Interviewer: The target is a TfoX C-terminal domain-containing protein from Gammaproteobacteria.

Target sequence: MTDSKKQTASKNRIRDLKGFGPKSEEIFAKVDIHSVEDFMNAEPFALYAKLKREVKGTGLNSIYAIIGAREDRHWQEVARTQKSEILMRLDDMGLAPK

Starting binder: SKKEKKALEKIVDEVIREVFGNEKKKFTKEEERVRKEVLKWLKEGWGQIYLPGILEMSEEKKEEFKEGLKLLIRDIIAQ

Predicted complex (target, then binder):
Amino acid sequence: MTDSKKQTASKNRIRDLKGFGPKSEEIFAKVDIHSVEDFMNAEPFALYAKLKREVKGTGLNSIYAIIGAREDRHWQEVARTQKSEILMRLDDMGLAPK
Amino acid sequence: SKKEKKALEKIVDEVIREVFGNEKKKFTKEEERVRKEVLKWLKEGWGQIYLPGILEMSEEKKEEFKEGLKLLIRDIIAQ
Repeated sequence: MTDSKKQTASKNRIRDLKGFGPKSEEIFAKVDIHSVEDFMNAEPFALYAKLKREVKGTGLNSIYAIIGAREDRHWQEVARTQKSEILMRLDDMGLAPK
Repeated sequence: SKKEKKALEKIVDEVIREVFGNEKKKFTKEEERVRKEVLKWLKEGWGQIYLPGILEMSEEKKEEFKEGLKLLIRDIIAQ
């Protein structure tokens, strides 16, 4: 019983998504993302662009975290395996870091 | 916050000790290199924006975070 609870942690809230913590809901609310449904329906790079404009301290790891939460993967794995592709897409949008 | 930053660093140190199997208080040079790189990764926004609230995390969420740190540490060691 208890083991099943651990294995099937609910993902009904933004904070429950992989890589996000208790304060994530406050952050995403600033860009009109109020539910997991809103989050999943948002295009990840457009969402990152909004965060970059509207939330101080938004950095490159935020796009890795967004993609990780969508793919149920740790953001560290996303960064390791997808960084070049992600940076190319950000560059096309004028958002690539130096 | 300062409290949250200290709590985060404590968890990072705990995971480093677990991965290397080092129970001594003082880190080796390699452990210090790994620690520096982990903290650098966390500093790039996500650890300060989406993770703040580390003091309020459930034990389940903390374990998820620690597993992610182990992945990062293994990548750094493999460099």

Every structure and outcome here comes from computational prediction, not from measurement.

Consider Trp46Gly/Met57Tyr in the binder. Does it raise, lower or preserve binding?

Designer: It raises predicted binding greatly, and this variant becomes the reference. Trp46, in a binder loop, lies against target Trp75, while glycine only grazes target Gly57 and Asn61. Tyr57 rests on target Pro22, which methionine hardly reaches.

The loop also settles differently. Binder Gly45 gains a backbone hydrogen bond to target Asn61, binder Gln48 replaces Ile49 against target Ile27, and binder Ile49 replaces Tyr50 against target Phe20. Removing the bulky tryptophan may permit this shift, but neither mutation can be credited alone.

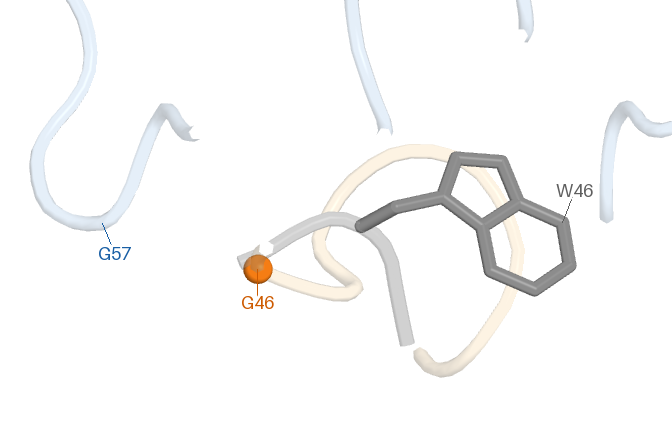
Trp46Gly near target Gly57, with the old binder laid onto the new pose, the old side chain gray, the new residue orange and the target's residues blue. In every panel, a dashed line is a polar contact in that particular model; the text follows the consensus of the predictions, so the two can differ.

Interviewer: What does Leu42Ile/Leu71Asp do to affinity?

Designer: It sharply reduces predicted affinity, leaving no reliable bound arrangement. In the reference, these two helical leucines cover target Trp75 and His74, respectively. Isoleucine branches closer to the backbone, and aspartate puts a charge where a hydrophobic contact was. Either could be responsible.

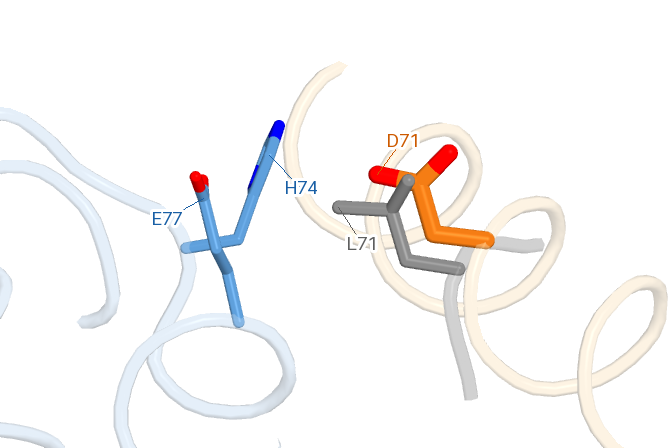
Leu71Asp beside target His74 and Glu77.

Interviewer: What does Leu72Glu do to binding?

Designer: It weakens predicted binding severely. Leu72, on the binder's third helix, leans on target Gln76, and with glutamate the binder cannot be placed with confidence. Although glutamine is polar, this contact seems to depend on nonpolar packing, and a carboxylate is costly to shield from water.

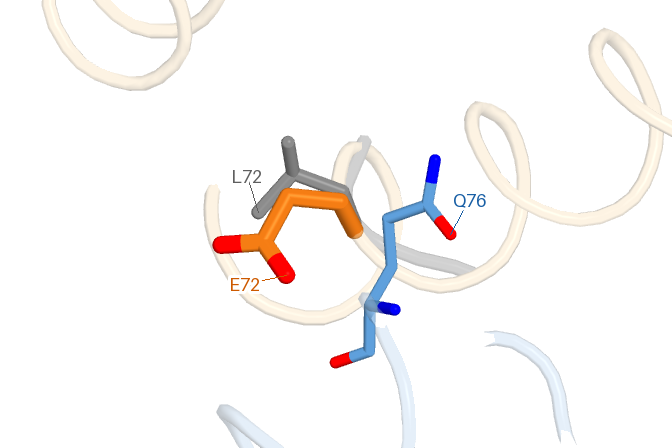
Leu72Glu near target Gln76, with the variant laid onto the earlier pose.

Interviewer: Could Ile49Leu give the binder a tighter hold?

Designer: Yes, a much tighter predicted hold, so this is the new reference. Leucine keeps this loop position's contacts with target Phe20, Phe28 and Ser62, and its backbone hydrogen bond to target Gly21. It also reaches target Ile27. The two side chains are the same size, so moving the branch outward probably fits this largely hydrophobic pocket better.

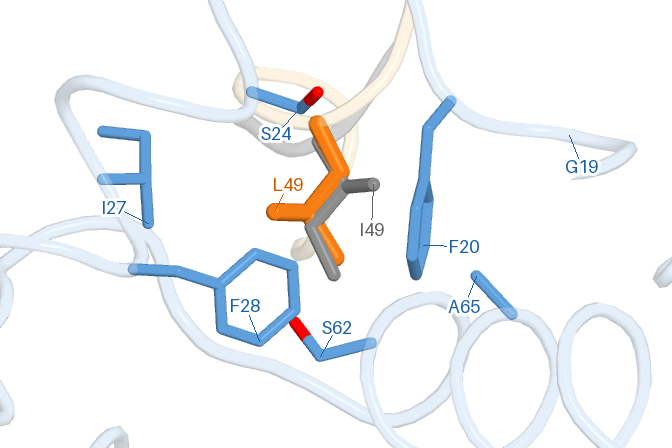
Ile49Leu among target Phe20, Ile27, Phe28 and Ser62.

Interviewer: Should I prioritize Gly45Arg when choosing which binders to make?

Designer: No, predicted binding falls. Arg45 retains the backbone hydrogen bond to target Asn61 and adds one to target Leu60, but binder Gly46 loses its bond to target Gly57. That trade alone does not explain the decline. Perhaps a side chain here restricts the loop's shape.

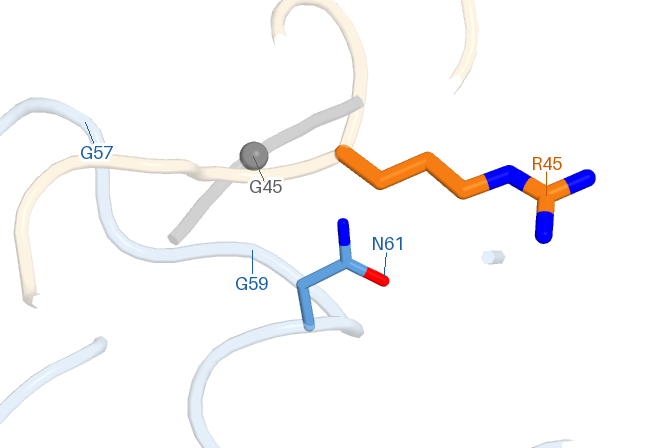
Gly45Arg near target Gly57, Gly59 and Asn61.

Interviewer: Evaluate Glu64Tyr against the reference.

Designer: It is predicted to underperform by a wide margin, with no dependable complex. Glu64, on the binder's third helix, lies along target Lys18 and hydrogen-bonds to the backbone of target Gly19. A carboxylate suits a backbone amide beside a lysine, and a bulky neutral ring probably cannot fill that role.

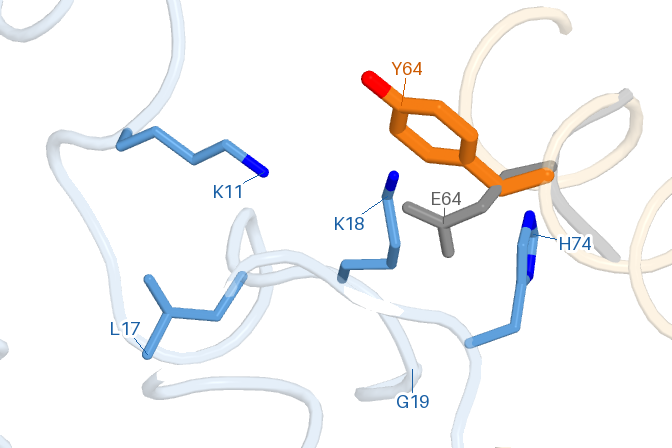
Glu64Tyr near target Lys18, Gly19 and His74, with the variant laid onto the earlier pose.

Interviewer: Consider Gln48Asp/Tyr57Glu. Does binding rise, fall or hold?

Designer: Predicted binding falls steeply. Gln48 touches target Ile27 and Gly57 and hydrogen-bonds to the backbone of target Lys56, whereas the shorter aspartate makes little contact. Glu57 likewise gives up most of tyrosine's contact with target Pro22. The binder shifts, and its Leu49 leaves target Phe20. A new salt bridge from binder Glu44 to target Lys83 apparently cannot compensate, and the two mutations' shares are unresolved.

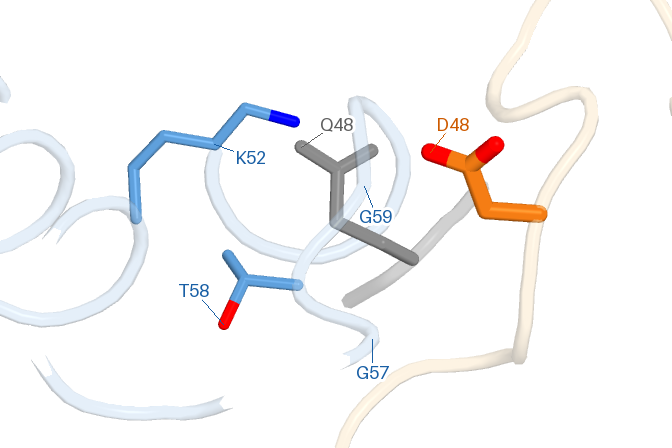
Gln48Asp near target Gly57, Thr58 and Gly59, with the old binder laid onto the new pose.

Interviewer: What does Lys6Glu/Gly47Pro/Gln48Glu do to affinity?

Designer: It raises predicted affinity, and all three mutations enter the reference. Glu48 keeps target Ile27 and trades glutamine's other contacts for packing against target Val55 and Thr58 and hydrogen bonds to target Thr58 and Ser62, whose hydroxyls are natural partners for a carboxylate. Binder Trp41 gains a hydrogen bond to target Asn61, and binder Gly45 one to target Leu60, though binder Gly46 loses its bond to target Gly57.

Pro47 only brushes the target but may stiffen the loop. Position 6, on the binder's first helix, has no lasting contact before or after. Glu48 shows the most visible change, but its contribution is not isolated.

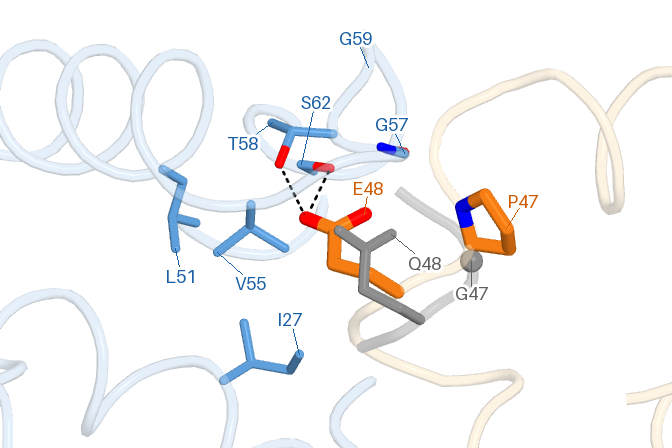
Gln48Glu and Gly47Pro near target Ile27, Val55, Gly57, Thr58 and Ser62.

Interviewer: What does Gly46Tyr do to binding?

Designer: It greatly weakens modelled binding. Gly46 sits lightly against target Gly57 through Gly59, Asn61 and Ser62. Tyrosine adds no firm contact, while binder Gly45 loses its backbone bonds to target Leu60 and Asn61, and binder Trp41 loses a bond to that same asparagine. Glycine's value is probably that it lets the loop come close enough for its neighbors to bond.

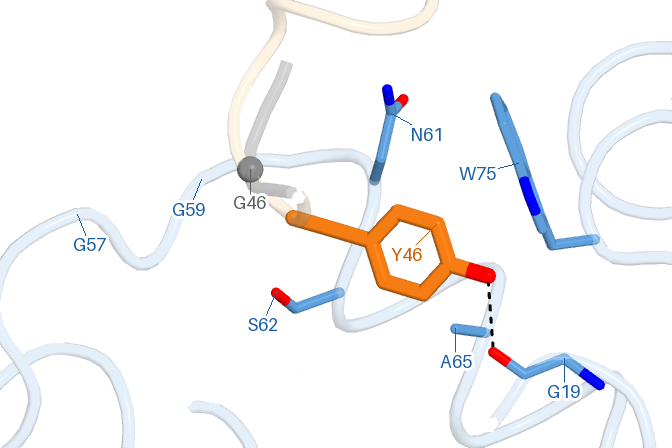
Gly46Tyr near target Gly57, Asn61, Ser62 and Trp75.

Interviewer: Could Leu49Phe tighten the hold?

Designer: No, the predicted hold is far looser. Of leucine's packing partners, target Phe20, Ile27, Phe28 and Ser62, phenylalanine keeps only the serine, and the backbone bond to target Gly21 disappears. Neighboring loop contacts suffer too. The ring seems too large or rigid for the pocket, so hydrophobicity alone is not enough.

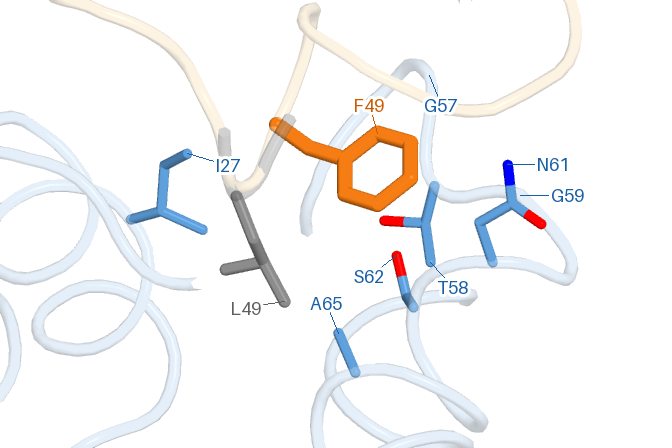
Leu49Phe near target Ile27, Asn61 and Ser62.

Interviewer: Should Glu48Asp be a priority?

Designer: No, expected binding drops a long way. Aspartate still hydrogen-bonds to target Ser62 and finds the backbone of target Gly59, Asn61 and Ser62. However, it abandons target Ile27, Val55 and Thr58, and binder Trp41 and Tyr50 lose their bonds to target Asn61. With the charge unchanged, reach is the likely issue: the shorter side chain seems to find partners at its neighbors' expense.

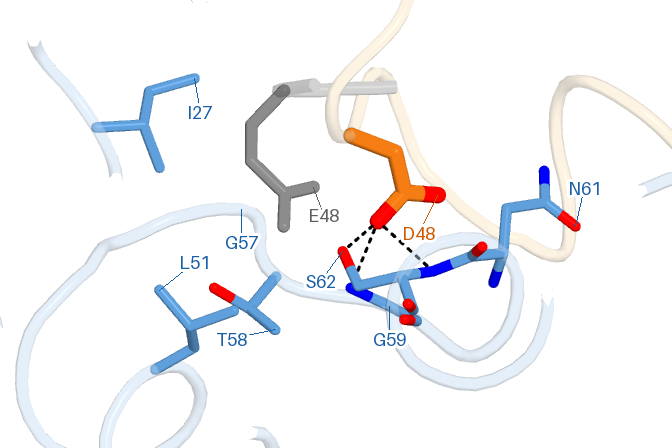
Glu48Asp among target Ile27, Thr58, Gly59, Asn61 and Ser62.

Interviewer: How does Gly45Phe/Gly53Ser compare with the reference?

Designer: It is predicted to do far worse. Phe45 lies against target Leu60, Asn61 and Tyr64, but without glycine's backbone hydrogen bonds. Ser53 only skims target Lys23. The binder moves, and its Glu48 loses contact with target Val55 and the bond to target Thr58. The new packing seems a poor substitute for those bonds, though either mutation could drive the loss.

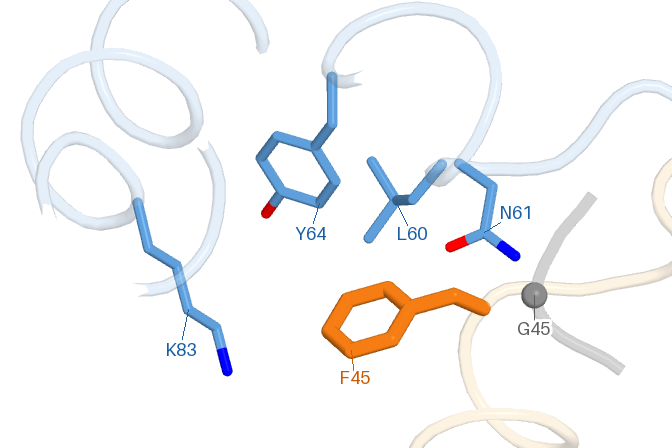
Gly45Phe beside target Leu60, Asn61 and Tyr64.

Interviewer: Consider Pro52Gln. Does it raise, lower or preserve binding?

Designer: It lowers predicted binding substantially. Glutamine keeps proline's contact with target Lys23 and adds target Ile27, but binder Glu48 comes away from target Ile27 and Val55, and binder Trp41 loses a bond to target Asn61. Proline may hold the loop in shape, or glutamine may compete with the glutamate for space.

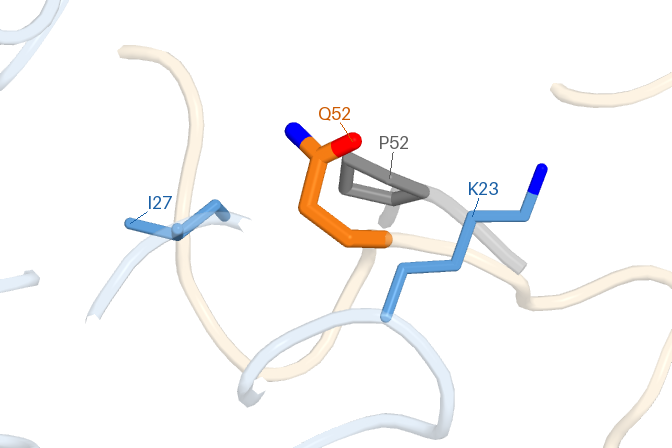
Pro52Gln beside target Lys23 and Ile27.

Interviewer: What happens to affinity with Gly53Ile?

Designer: Computed affinity drops sharply, and no convincing bound structure emerges. Gly53, in the binder's loop, sits just within reach of target Pro22 and Lys23. A branched side chain probably crowds that approach or distorts the loop. Light contact need not mean spare room.

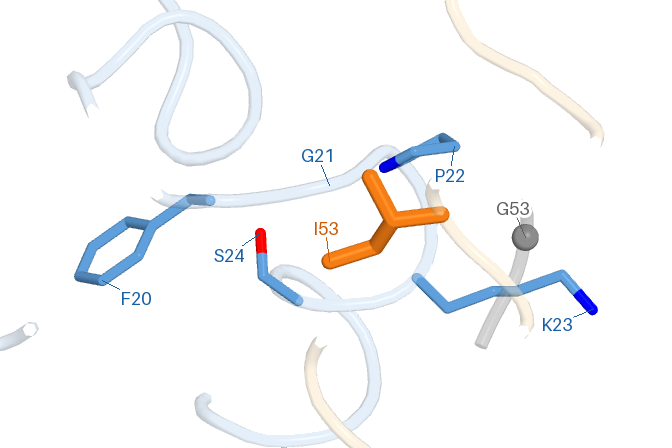
Gly53Ile near target Pro22 and Lys23, with the variant laid onto the earlier pose.

Interviewer: What does Gly45Asn do to binding?

Designer: It weakens predicted binding a great deal. Asn45 keeps a backbone bond to target Asn61 but loses the one to target Leu60. Binder Trp41 also loses both bonds to target Asn61, and binder Glu48 its bond to target Thr58. Together with the arginine and phenylalanine variants, this suggests the loop depends on glycine's small size or backbone freedom here.

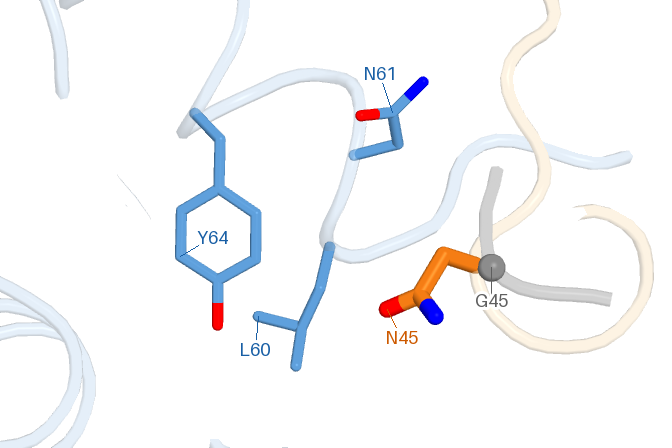
Gly45Asn beside target Leu60, Asn61 and Tyr64.

Interviewer: Could Gly46Tyr/Tyr50His/Leu72His give a tighter hold?

Designer: No, the modelled hold is much looser. His50 stays against target Trp75 but exchanges tyrosine's hydrogen bond to target Asn61 for one to the backbone of target Gly19. His72 scarcely reaches target Gln76, where leucine sits firmly. Tyr46 makes little contact, and binder Trp41 and Gly45 again lose hydrogen bonds. Gly46Tyr is very damaging alone, so the histidines' effects remain uncertain.

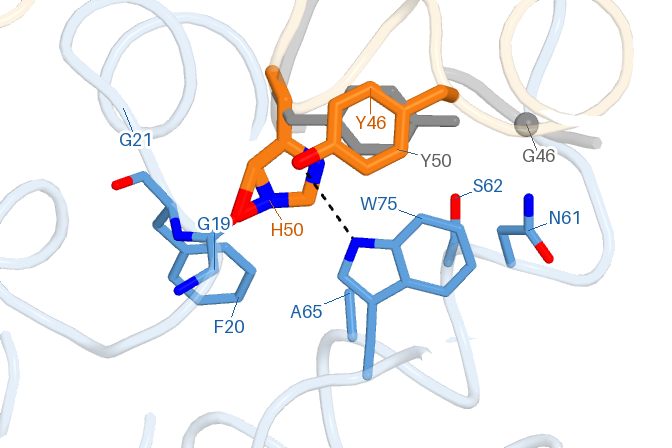
Tyr50His and Gly46Tyr near target Gly19, Asn61 and Trp75.

Interviewer: Should I prioritize Gly46Thr/Glu48Thr?

Designer: No, predicted binding falls heavily. Thr46 meets target Trp75, but binder Leu42 loses that ring and binder Trp41 its bonds to target Asn61. Thr48 rests on target Gly57, without glutamate's bonds to target Thr58 and Ser62. Too much bulk at 46 and too little reach at 48 would both fit the earlier variants.

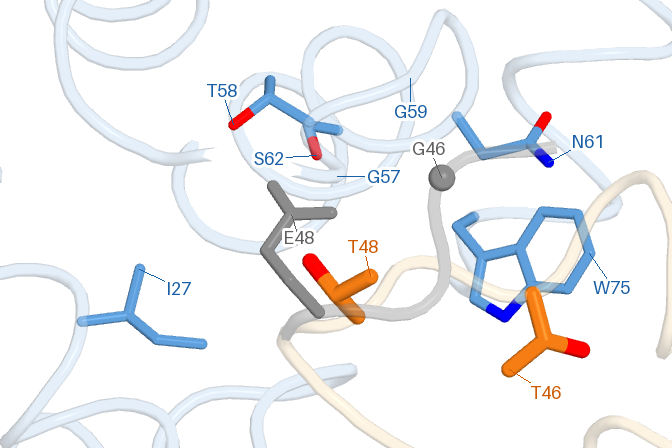
Glu48Thr and Gly46Thr near target Gly57, Thr58, Ser62 and Trp75.

Interviewer: Evaluate Glu56Arg/Glu64Ile against the reference.

Designer: It is expected to fall far short, with no trustworthy placement on the target. Glu56, in the binder's loop, only grazes target Pro22 and Lys23, though arginine there might repel the lysine. Isoleucine at 64 cannot make glutamate's side-chain hydrogen bond to target Gly19. That echoes Glu64Tyr, but the two mutations are not separated here.

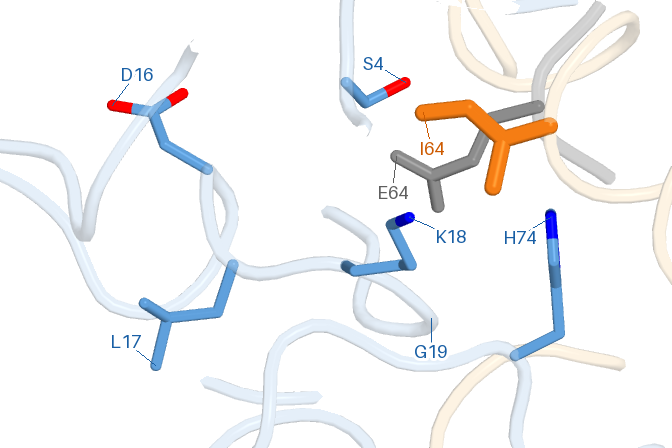
Glu64Ile near target Lys18, Gly19 and His74.

Interviewer: Which design is best overall?

Designer: The one carrying Lys6Glu/Trp46Gly/Gly47Pro/Gln48Glu/Ile49Leu/Met57Tyr. It is predicted to bind far better than the starting binder, and its interface is modelled with confidence.

Its sequence: SKKEKEALEKIVDEVIREVFGNEKKKFTKEEERVRKEVLKWLKEGGPELYLPGILEYSEEKKEEFKEGLKLLIRDIIAQ

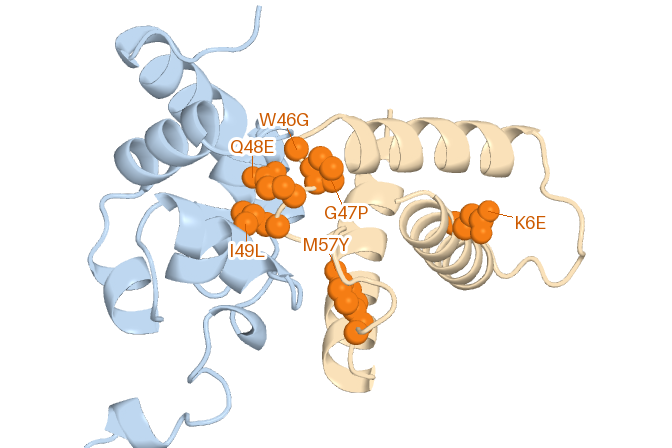
The whole final complex, with the target pale blue, the binder pale orange and the side chains that differ from the start as orange spheres.

Interviewer: What does this target want from a binder?

Designer: The predictions favor a closely fitted loop. Leucine at binder position 49 fills the pocket of target Phe20, Ile27 and Phe28, and glutamate at 48 reaches target Thr58 and Ser62. Glycines at 45, 46 and 53 and proline at 52 appear to keep the loop seated, with binder Trp41, Gly45 and Tyr50 all bonding to target Asn61.

Around the loop, they favor nonpolar packing: binder Leu42, Leu71 and Leu72 on target Trp75, His74 and Gln76, respectively, and binder Tyr57 on target Pro22. Binder Glu64 supplies a carboxylate for the backbone of target Gly19. Binder Lys61 bonds to the backbone of target Arg15, Leu17 and Phe20, and binder Asp75 forms a salt bridge with target Arg80, though no variant tests either.

The predictions argue against side chains at those three glycines, a shorter residue at 48, phenylalanine at 49, acidic replacements for the third helix's contacting leucines, and removal of the carboxylate at 64. Here, a new contact seldom makes up for disturbing the loop's existing hydrogen bonds.